A phenylalanine stood out at this site, on the target's first helix just past a short N-terminal tail. The target was a pentapeptide repeat-containing protein from Actinomycetes (possibly one domain of it), and the binder was a 72-residue minibinder.

Target sequence: MFAVFNVVRELHELLWYLREAVELEAGRGLRAELLAAREKTERLADSDAETLRGLDVTPHWQETNALLIRVSEAVRGKGRNLRGADLMGKHFRGADLRRANLRGAYLIGADLRGADLGLADLIGADLRGADLRGADLGTALFVTQPQLDAAKGDSSTTLSRWLTPPAHWAA

Starting binder: MKTKREKVLELINEFDRDMEETAERYVERNYEKNGGKLSLGDISKLYDKIALYIHKYEQFFIEKILKILKED

Predicted structure:
């Protein structure tokens, strides 16, 4: 049952990413594949607990992630490759991180104040304790609400219309 | 021979694994107390409750990790 919840949570995370990918112009050439992945993800997420308990989601996750990577590459073009990088506590105040590949990057406690993260791919990035005050994430790719909840920010942090500033940013 | 930063990453991974296991045990015990009759929505609420508790430990752990990374 708790393993079932973890599978469902992962499937809903994929749906979050796929919703964004389907709407991106650069994803238009992959639309059929993205819609098929979304439909499959929706079907799996609606399965009963017994089916989910026996489900190995890893192949579906890997296939879907491959599509998301292709969308990311199409959107970002030429950008810094910081995938999986150890950036803990690093100083990026005012940095130009546009189009950066930050997939899975360790940004724990990083100073991102005023950084431009336009079109940067943040899927799986660890933003715990990162300082996003003044950062521009308005066009950043694949940002989740939990990532923002774990970071520091305020009213000067720019977010896409799909995200809600965490309540603790108001204090 | 591992660097300080590599050792810190291992500590983070261990911490995250421990917190995930803690959350799963919490939810499992509450699921069993209810005779295995919780909806996915009820299970989600249990995870929300334990997440608030884990968040306090997480904040403390991250502050300590960052302090270690600054020490040299």
């Amino acid at each position: 049952m708790f393993a079932v919840f973890n599978v469902v949570r992962e499937l809903h995370e994929l749906l979050w990413y796929l919703r964004e990918a389907v709407e991106l112009e650069a994803g238009r050439g992959l639309r059929a594949e993205l819609l098929a992945a979304r439909e499959k993800t929706e079907r799996l997420a609606d399965s009963d607990a017994e089916t989910l308990r026996g489900l190995d989601v890893t192949p579906h996750w890997q296939e879907t992630n491959a599509l998301l990577i292709r969308v990311s590459e199409a959107v970002r073009g030429k950008g810094r490759n910081l995938r999986g990088a150890d950036l803990m506590g690093k100083h990026f105040r005012g940095a130009d991180l546009r189009r950066a590949n930050l997939r899975g990057a360790y940004l724990i406690g990083a100073d991102l104040r005023g950084a431009d993260l336009g079109l940067a791919d943040l899927i799986g990035a660890d933003l715990r304790g990162a300082d996003l005050r003044g950062a521009d994430l308005g066009t950043a790719l694949f940002v989740t609400q939990p990532q923002l909840d774990a970071a520091k920010g305020d009213s000067s942090t720019t977010l896409s219309r799909w995200l809600t500033p965490p309540a603790h940013w108001a204090a | 021979m591992k660097t300080k930063r590599e050792k810190v990453l291992e500590l983070i991974n261990e911490f995250d694994r421990d917190m995930e296991e803690t959350a799963e045990r919490y939810v499992e015990r509450n699921y069993e107390k209810n005779g295995g009759k919780l909806s996915l929505g009820d299970i989600s609420k249990l995870y929300d409750k334990i997440a608030l508790y884990i968040h306090k430990y997480e904040q403390f752990f991250i502050e300590k990790i960052l302090k270690i990374l600054k020490e040299d």

All structures and effects here were computed, so each verdict came from a prediction and none from an assay.

That phenylalanine, F5, initially lay against the binder's second helix, while the target's F2 met the first. Further along, the binder covered the target's M88, Y106 and I108 and formed salt bridges with its D86 and R128. Each step made substitutions in the template, meaning the best design up to that point.

## Step 1: E24D+L40A

E24D+L40A improved predicted target engagement relative to the starting design. On binder helix 1, E24 had simply rested against the target's F2. The shorter D24 touched F2 and A3 and hydrogen-bonded to N6 and the backbone of V4 and F5. Backbone NH groups at the start of a helix lack partners, so the carboxylate probably served as a cap.

On binder helix 2, L40 had only grazed the target's V4 and V8, whereas A40 sat against D46. Neither substitution was tried alone, so the credit could not be divided. Both entered the template.

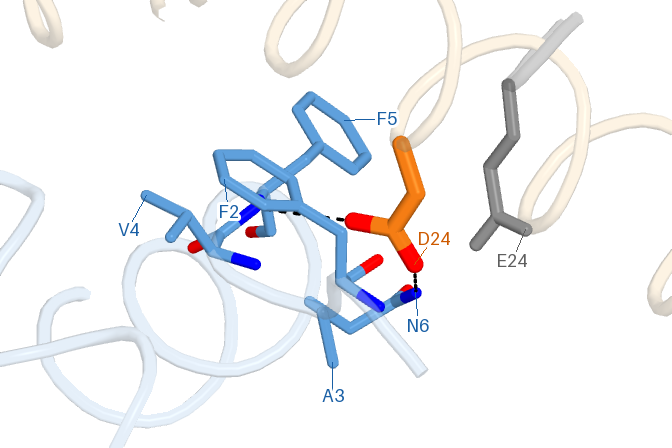
E24D beside target F2, A3, V4, F5 and N6, with the old side chain gray, the new one orange and target residues blue. Here and below, any dashes link polar atoms that lie close in one sampled model; a bond that most other predictions lack is treated as absent in the text.

## Step 2: A40R+F61W

A40R+F61W seemed to diminish predicted affinity. Binder R40 gave up the alanine's contact with target D46 and only brushed E42. W61 found no lasting partner, where F61 had skimmed the target's R128. The binder's L9 also left target M88 and Y106. Extra bulk may have disturbed the fit at either position, and both substitutions were dropped.

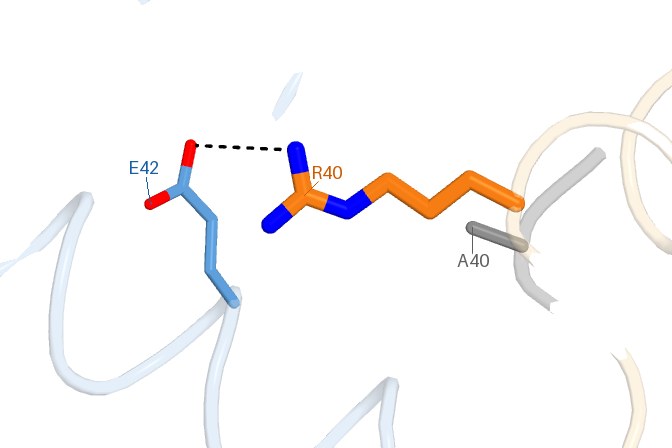
A40R near target E42, with the old binder laid onto the new pose.

## Step 3: D24I

With D24I in place, the binder was predicted to bind more loosely. Isoleucine has no side-chain oxygen to accept hydrogen bonds, and it kept only a faint contact with the target's N6. The pose shifted, and binder E20 lost its salt bridge to target R9. This supported a capping role for D24, which stayed.

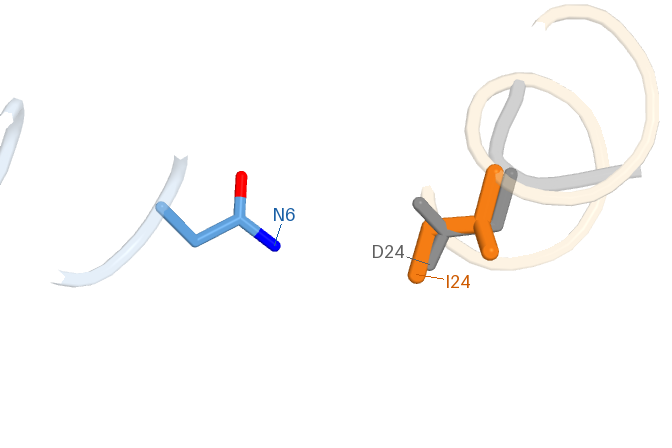
D24I near target N6, with the old binder laid onto the new pose.

## Step 4: R5F+L38P

Computed engagement fell sharply with R5F+L38P. The phenylalanine at binder position 5 touched the target's D86, M88 and Y106, but could not replace the arginine's salt bridge to D86 or its hydrogen bond to the M88 backbone. In the binder's loop, L38 had leaned on target A49 and shared a backbone hydrogen bond with it. Proline, which has no backbone NH, held no stable contact. Either loss could have been responsible, and the pair was discarded.

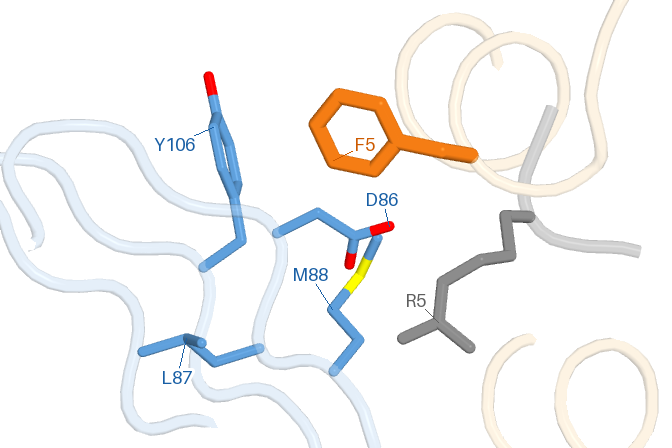
R5F among target D86, L87, M88 and Y106.

## Step 5: E28D

E28D appeared to lower affinity in the prediction. Binder E28 had lain against the target's F2, and the shorter aspartate traded that for a salt bridge with R53. Binder D24 also lost its hydrogen bonds to target N6 and the V4 backbone. An exposed ion pair was apparently poor compensation, so the template kept E28.

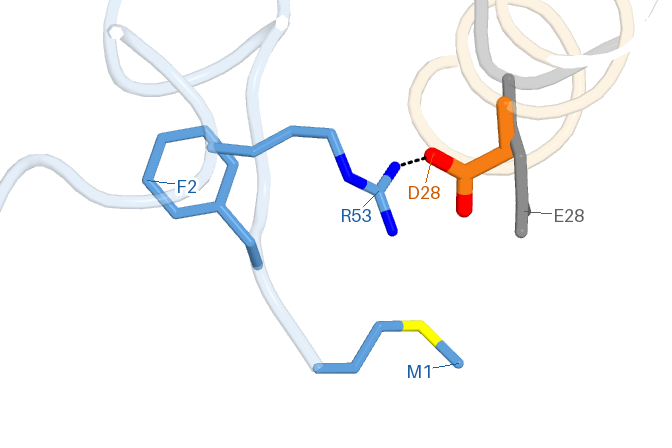
E28D with target M1, F2 and R53.

## Step 6: E20I

The E20I variant was modelled as binding more tightly. On binder helix 1, E20 had touched the target's N6 and paired with R9. Isoleucine kept the N6 contact without the salt bridge, while binder D24 settled against target F5 and lost its hydrogen bond to N6. A nonpolar side chain may have been easier to bury here than a charged one, although the contacts alone did not establish why. I20 was carried forward.

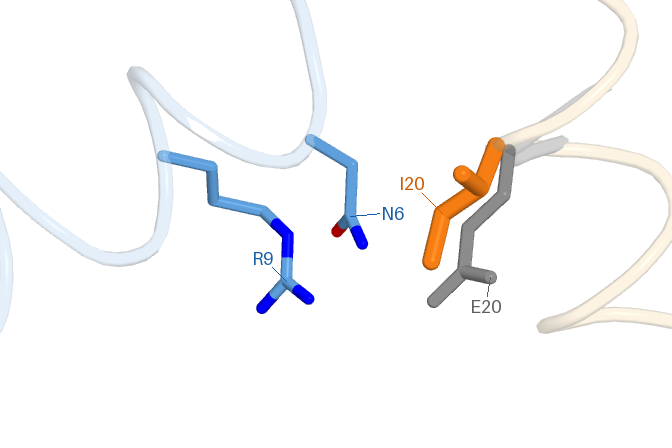
E20I next to target N6 and R9.

## Step 7: V27L+A51M

Predicted engagement rose with V27L+A51M. Binder V27 had touched the target's F2 and V4, and the longer leucine reached F5 as well. On helix 2, A51 had lacked a consistent partner, but M51 also reached F5. Binder I20 joined them, and D24 added contact with target M1 and a hydrogen bond to the A3 backbone.

Enclosing the aromatic ring from both helices was a plausible source of the gain, though each substitution's share was unknown. Both joined the template.

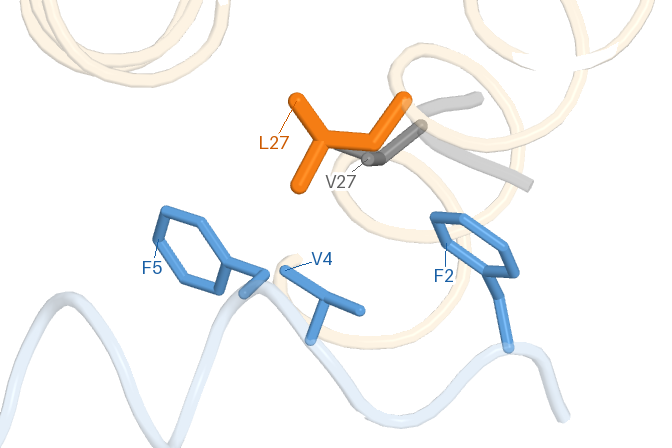
V27L against target F2, V4 and F5.

## Step 8: I12V+E28L

I12V+E28L seemed to leave predicted affinity intact. Binder I12 had rested on the target's I108, while the smaller valine only grazed I108, D126 and R128. The binder's I65 picked up contact with I108, perhaps compensating. L28 lay against target F2 as the glutamate had. The template was unchanged.

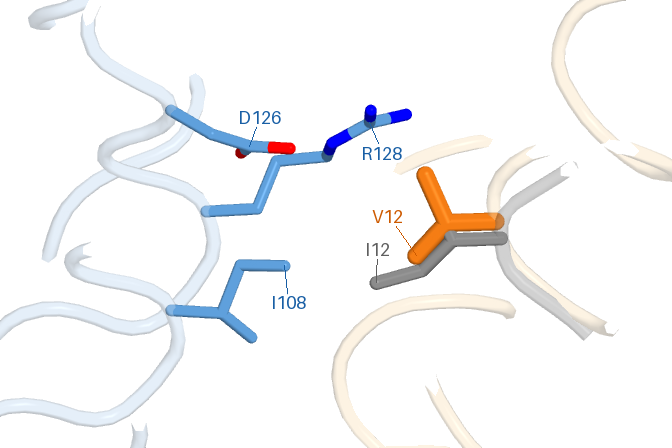
I12V near target I108, D126 and R128.

## Step 9: K37H

Carrying K37H, the binder was expected to bind about as before. K37, in the binder's loop, had had no regular partner. Histidine touched the target's D48 and hydrogen-bonded to E50, but such peripheral polar contacts compete with water, which may explain their lack of effect. It was not retained.

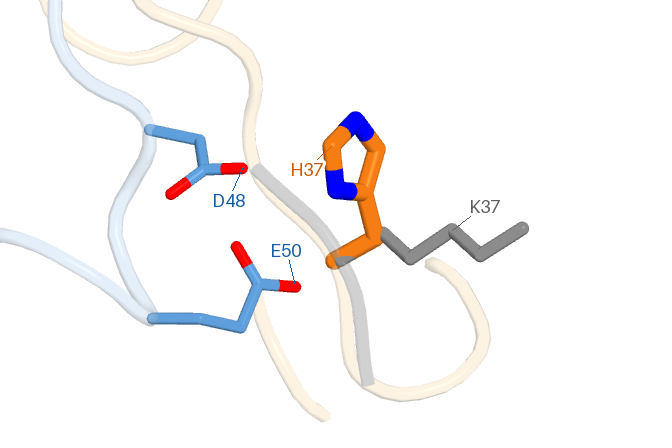
K37H beside target D48 and E50.

## Step 10: E28L

On its own, E28L gave computed engagement comparable to the template's. Leucine preserved the contact with target F2, although binder D24 lost its touch on M1 and its bond to the A3 backbone. Since glutamate and leucine both served and aspartate fared worse, reaching F2 probably mattered more than charge. E28 remained.

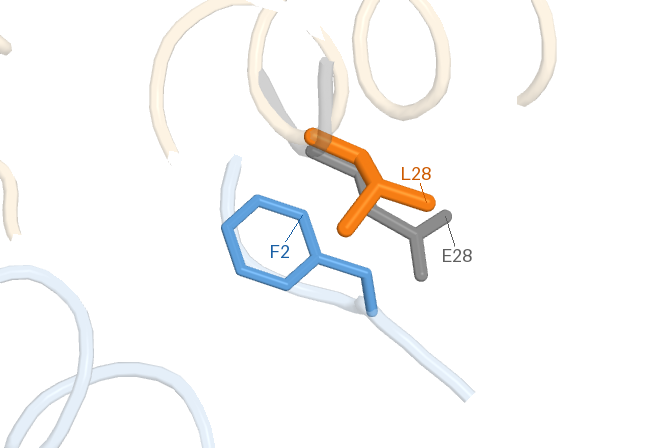
E28L against target F2.

## Step 11: A23G+S39T

A23G+S39T made no clear difference to predicted affinity. Removing the methyl group at binder position 23 left only a light touch on the target's F5, whose other neighbours presumably sufficed. In the loop, T39 skimmed target S47 and D48 just as serine had. Neither substitution was kept.

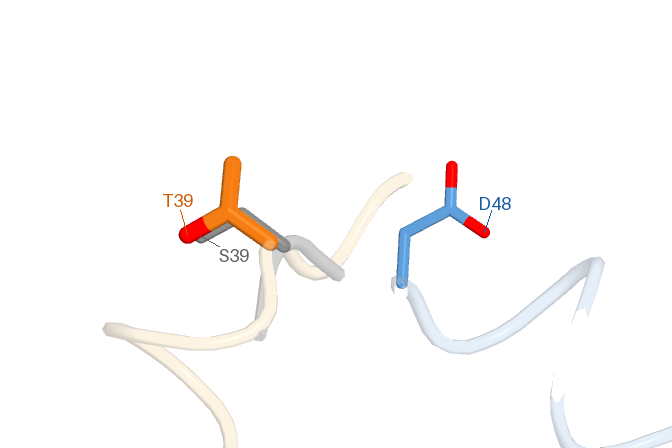
S39T near target D48.

## Step 12: F61Y+I62E

With F61Y+I62E, the binder was predicted to bind far more loosely, and it could no longer be placed reliably on the target. In the template, binder I62 had nestled against target R128 and A150, while F61 had only brushed R128. Putting a charge into that packed position was a likely culprit, but the tyrosine could not be cleared. Both were rejected.

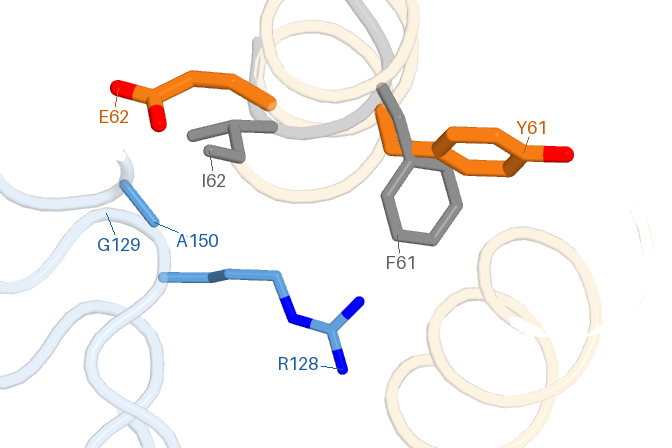
I62E and F61Y near target R128, G129 and A150, with the variant laid onto the earlier design's pose.

## Step 13: Y31V+L66E

Modelled engagement dropped steeply with Y31V+L66E. Binder Y31 had spanned the target's F2 and A49, and valine reached only A49. At the other end of the interface, L66 had lain against target G129, whereas E66 formed a salt bridge with K152. Binder L9 also lost target Y106, and I20 lost F5. Thinner nonpolar packing at both ends may have outweighed the new ion pair. The template stood.

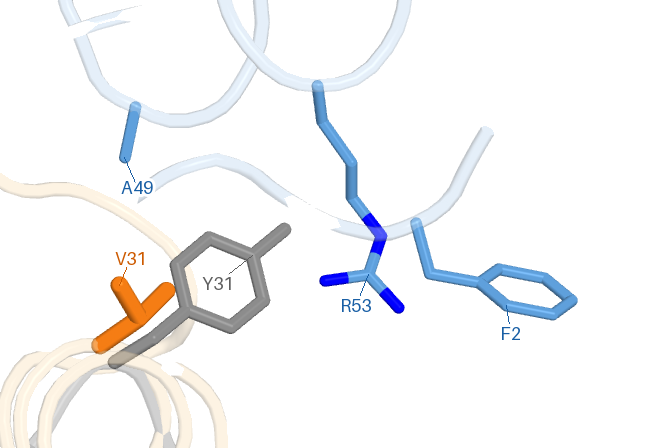
Y31V with target F2, A49 and R53.

## Step 14: K37H+Y53E

K37H+Y53E appeared to preserve predicted affinity. Binder H37 again hydrogen-bonded to the target's E50. Position 53 on binder helix 2 stayed out of regular contact as either tyrosine or glutamate, consistent with its tolerating the change. The pair was not taken forward.

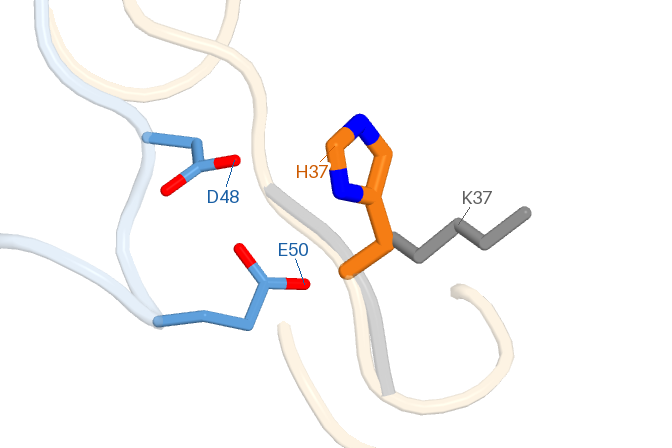
K37H alongside target D48 and E50.

## Step 15: L9M

The L9M variant was computed to bind much like the template. Methionine at binder position 9 covered the target's M88 and Y106 just as leucine had, suggesting that either medium-sized nonpolar side chain suited this patch. L9 stayed.

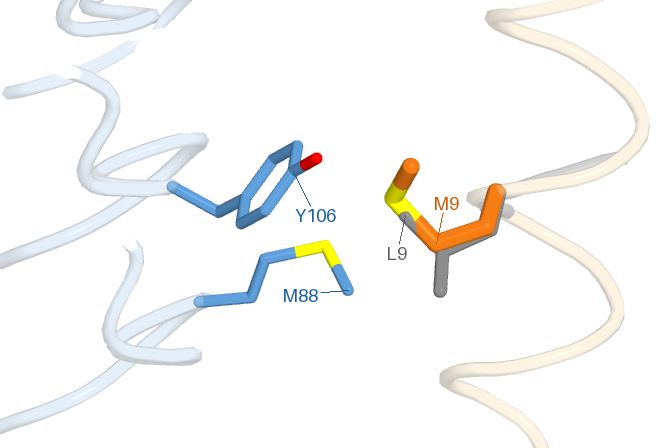
L9M against target M88 and Y106.

## Step 16: D24F

D24F greatly reduced predicted engagement, leaving no trustworthy model of the complex. Binder D24 had been hydrogen-bonding along the target's backbone from F2 to F5. A phenyl ring could not take over those bonds and was probably too large for the space. It was discarded.

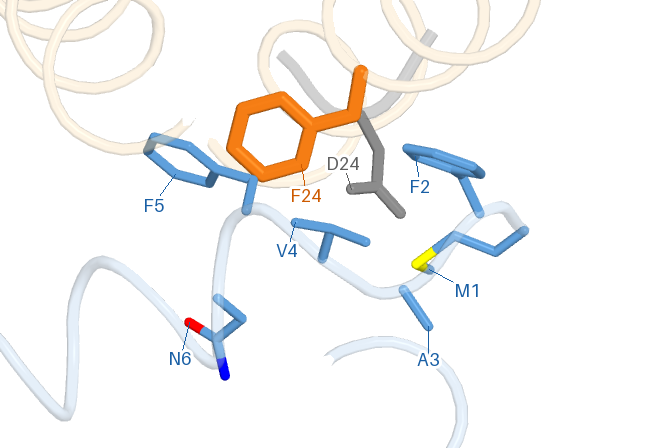
D24F near target M1, F2, A3, V4, F5 and N6, with the variant laid onto the earlier design's pose.

## The resulting design

The best design was the template from step 7, carrying E20I+E24D+V27L+L40A+A51M. It had a confidently modelled interface and was predicted to bind far better than the start.

Final binder: MKTKREKVLELINEFDRDMIETADRYLERNYEKNGGKLSAGDISKLYDKIMLYIHKYEQFFIEKILKILKED

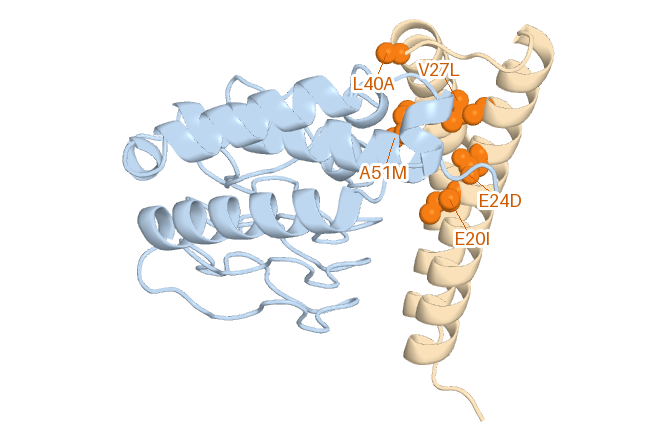
The final complex, with the target pale blue, the binder pale orange and side chains that differ from the start shown as orange spheres.

## What this target wanted

The predictions favored a short carboxylate at binder position 24, facing the target's N-terminal backbone, with nonpolar side chains around it. Binder I20, L27, Y47, I50, M51 and I54 surrounded the target's F5, while L27, E28 and Y31 met F2. Position 28 seemed to need enough length to reach that ring.

The better models also kept binder R5 paired with target D86, D16 and E58 paired with R128, and L38 bonded to the A49 backbone. They had leucine or methionine at binder position 9, a small residue at 40, and nonpolar residues at 62 and 66, though evidence for 5, 38, 40, 62 and 66 came only from paired substitutions.

The predictions argued most directly against hydrophobic residues at binder position 24 and aspartate at 28. More tentatively, they disfavored proline at 38, added bulk at 40 or 61, a smaller residue at 31, and trading nonpolar packing for charge at 62 or 66.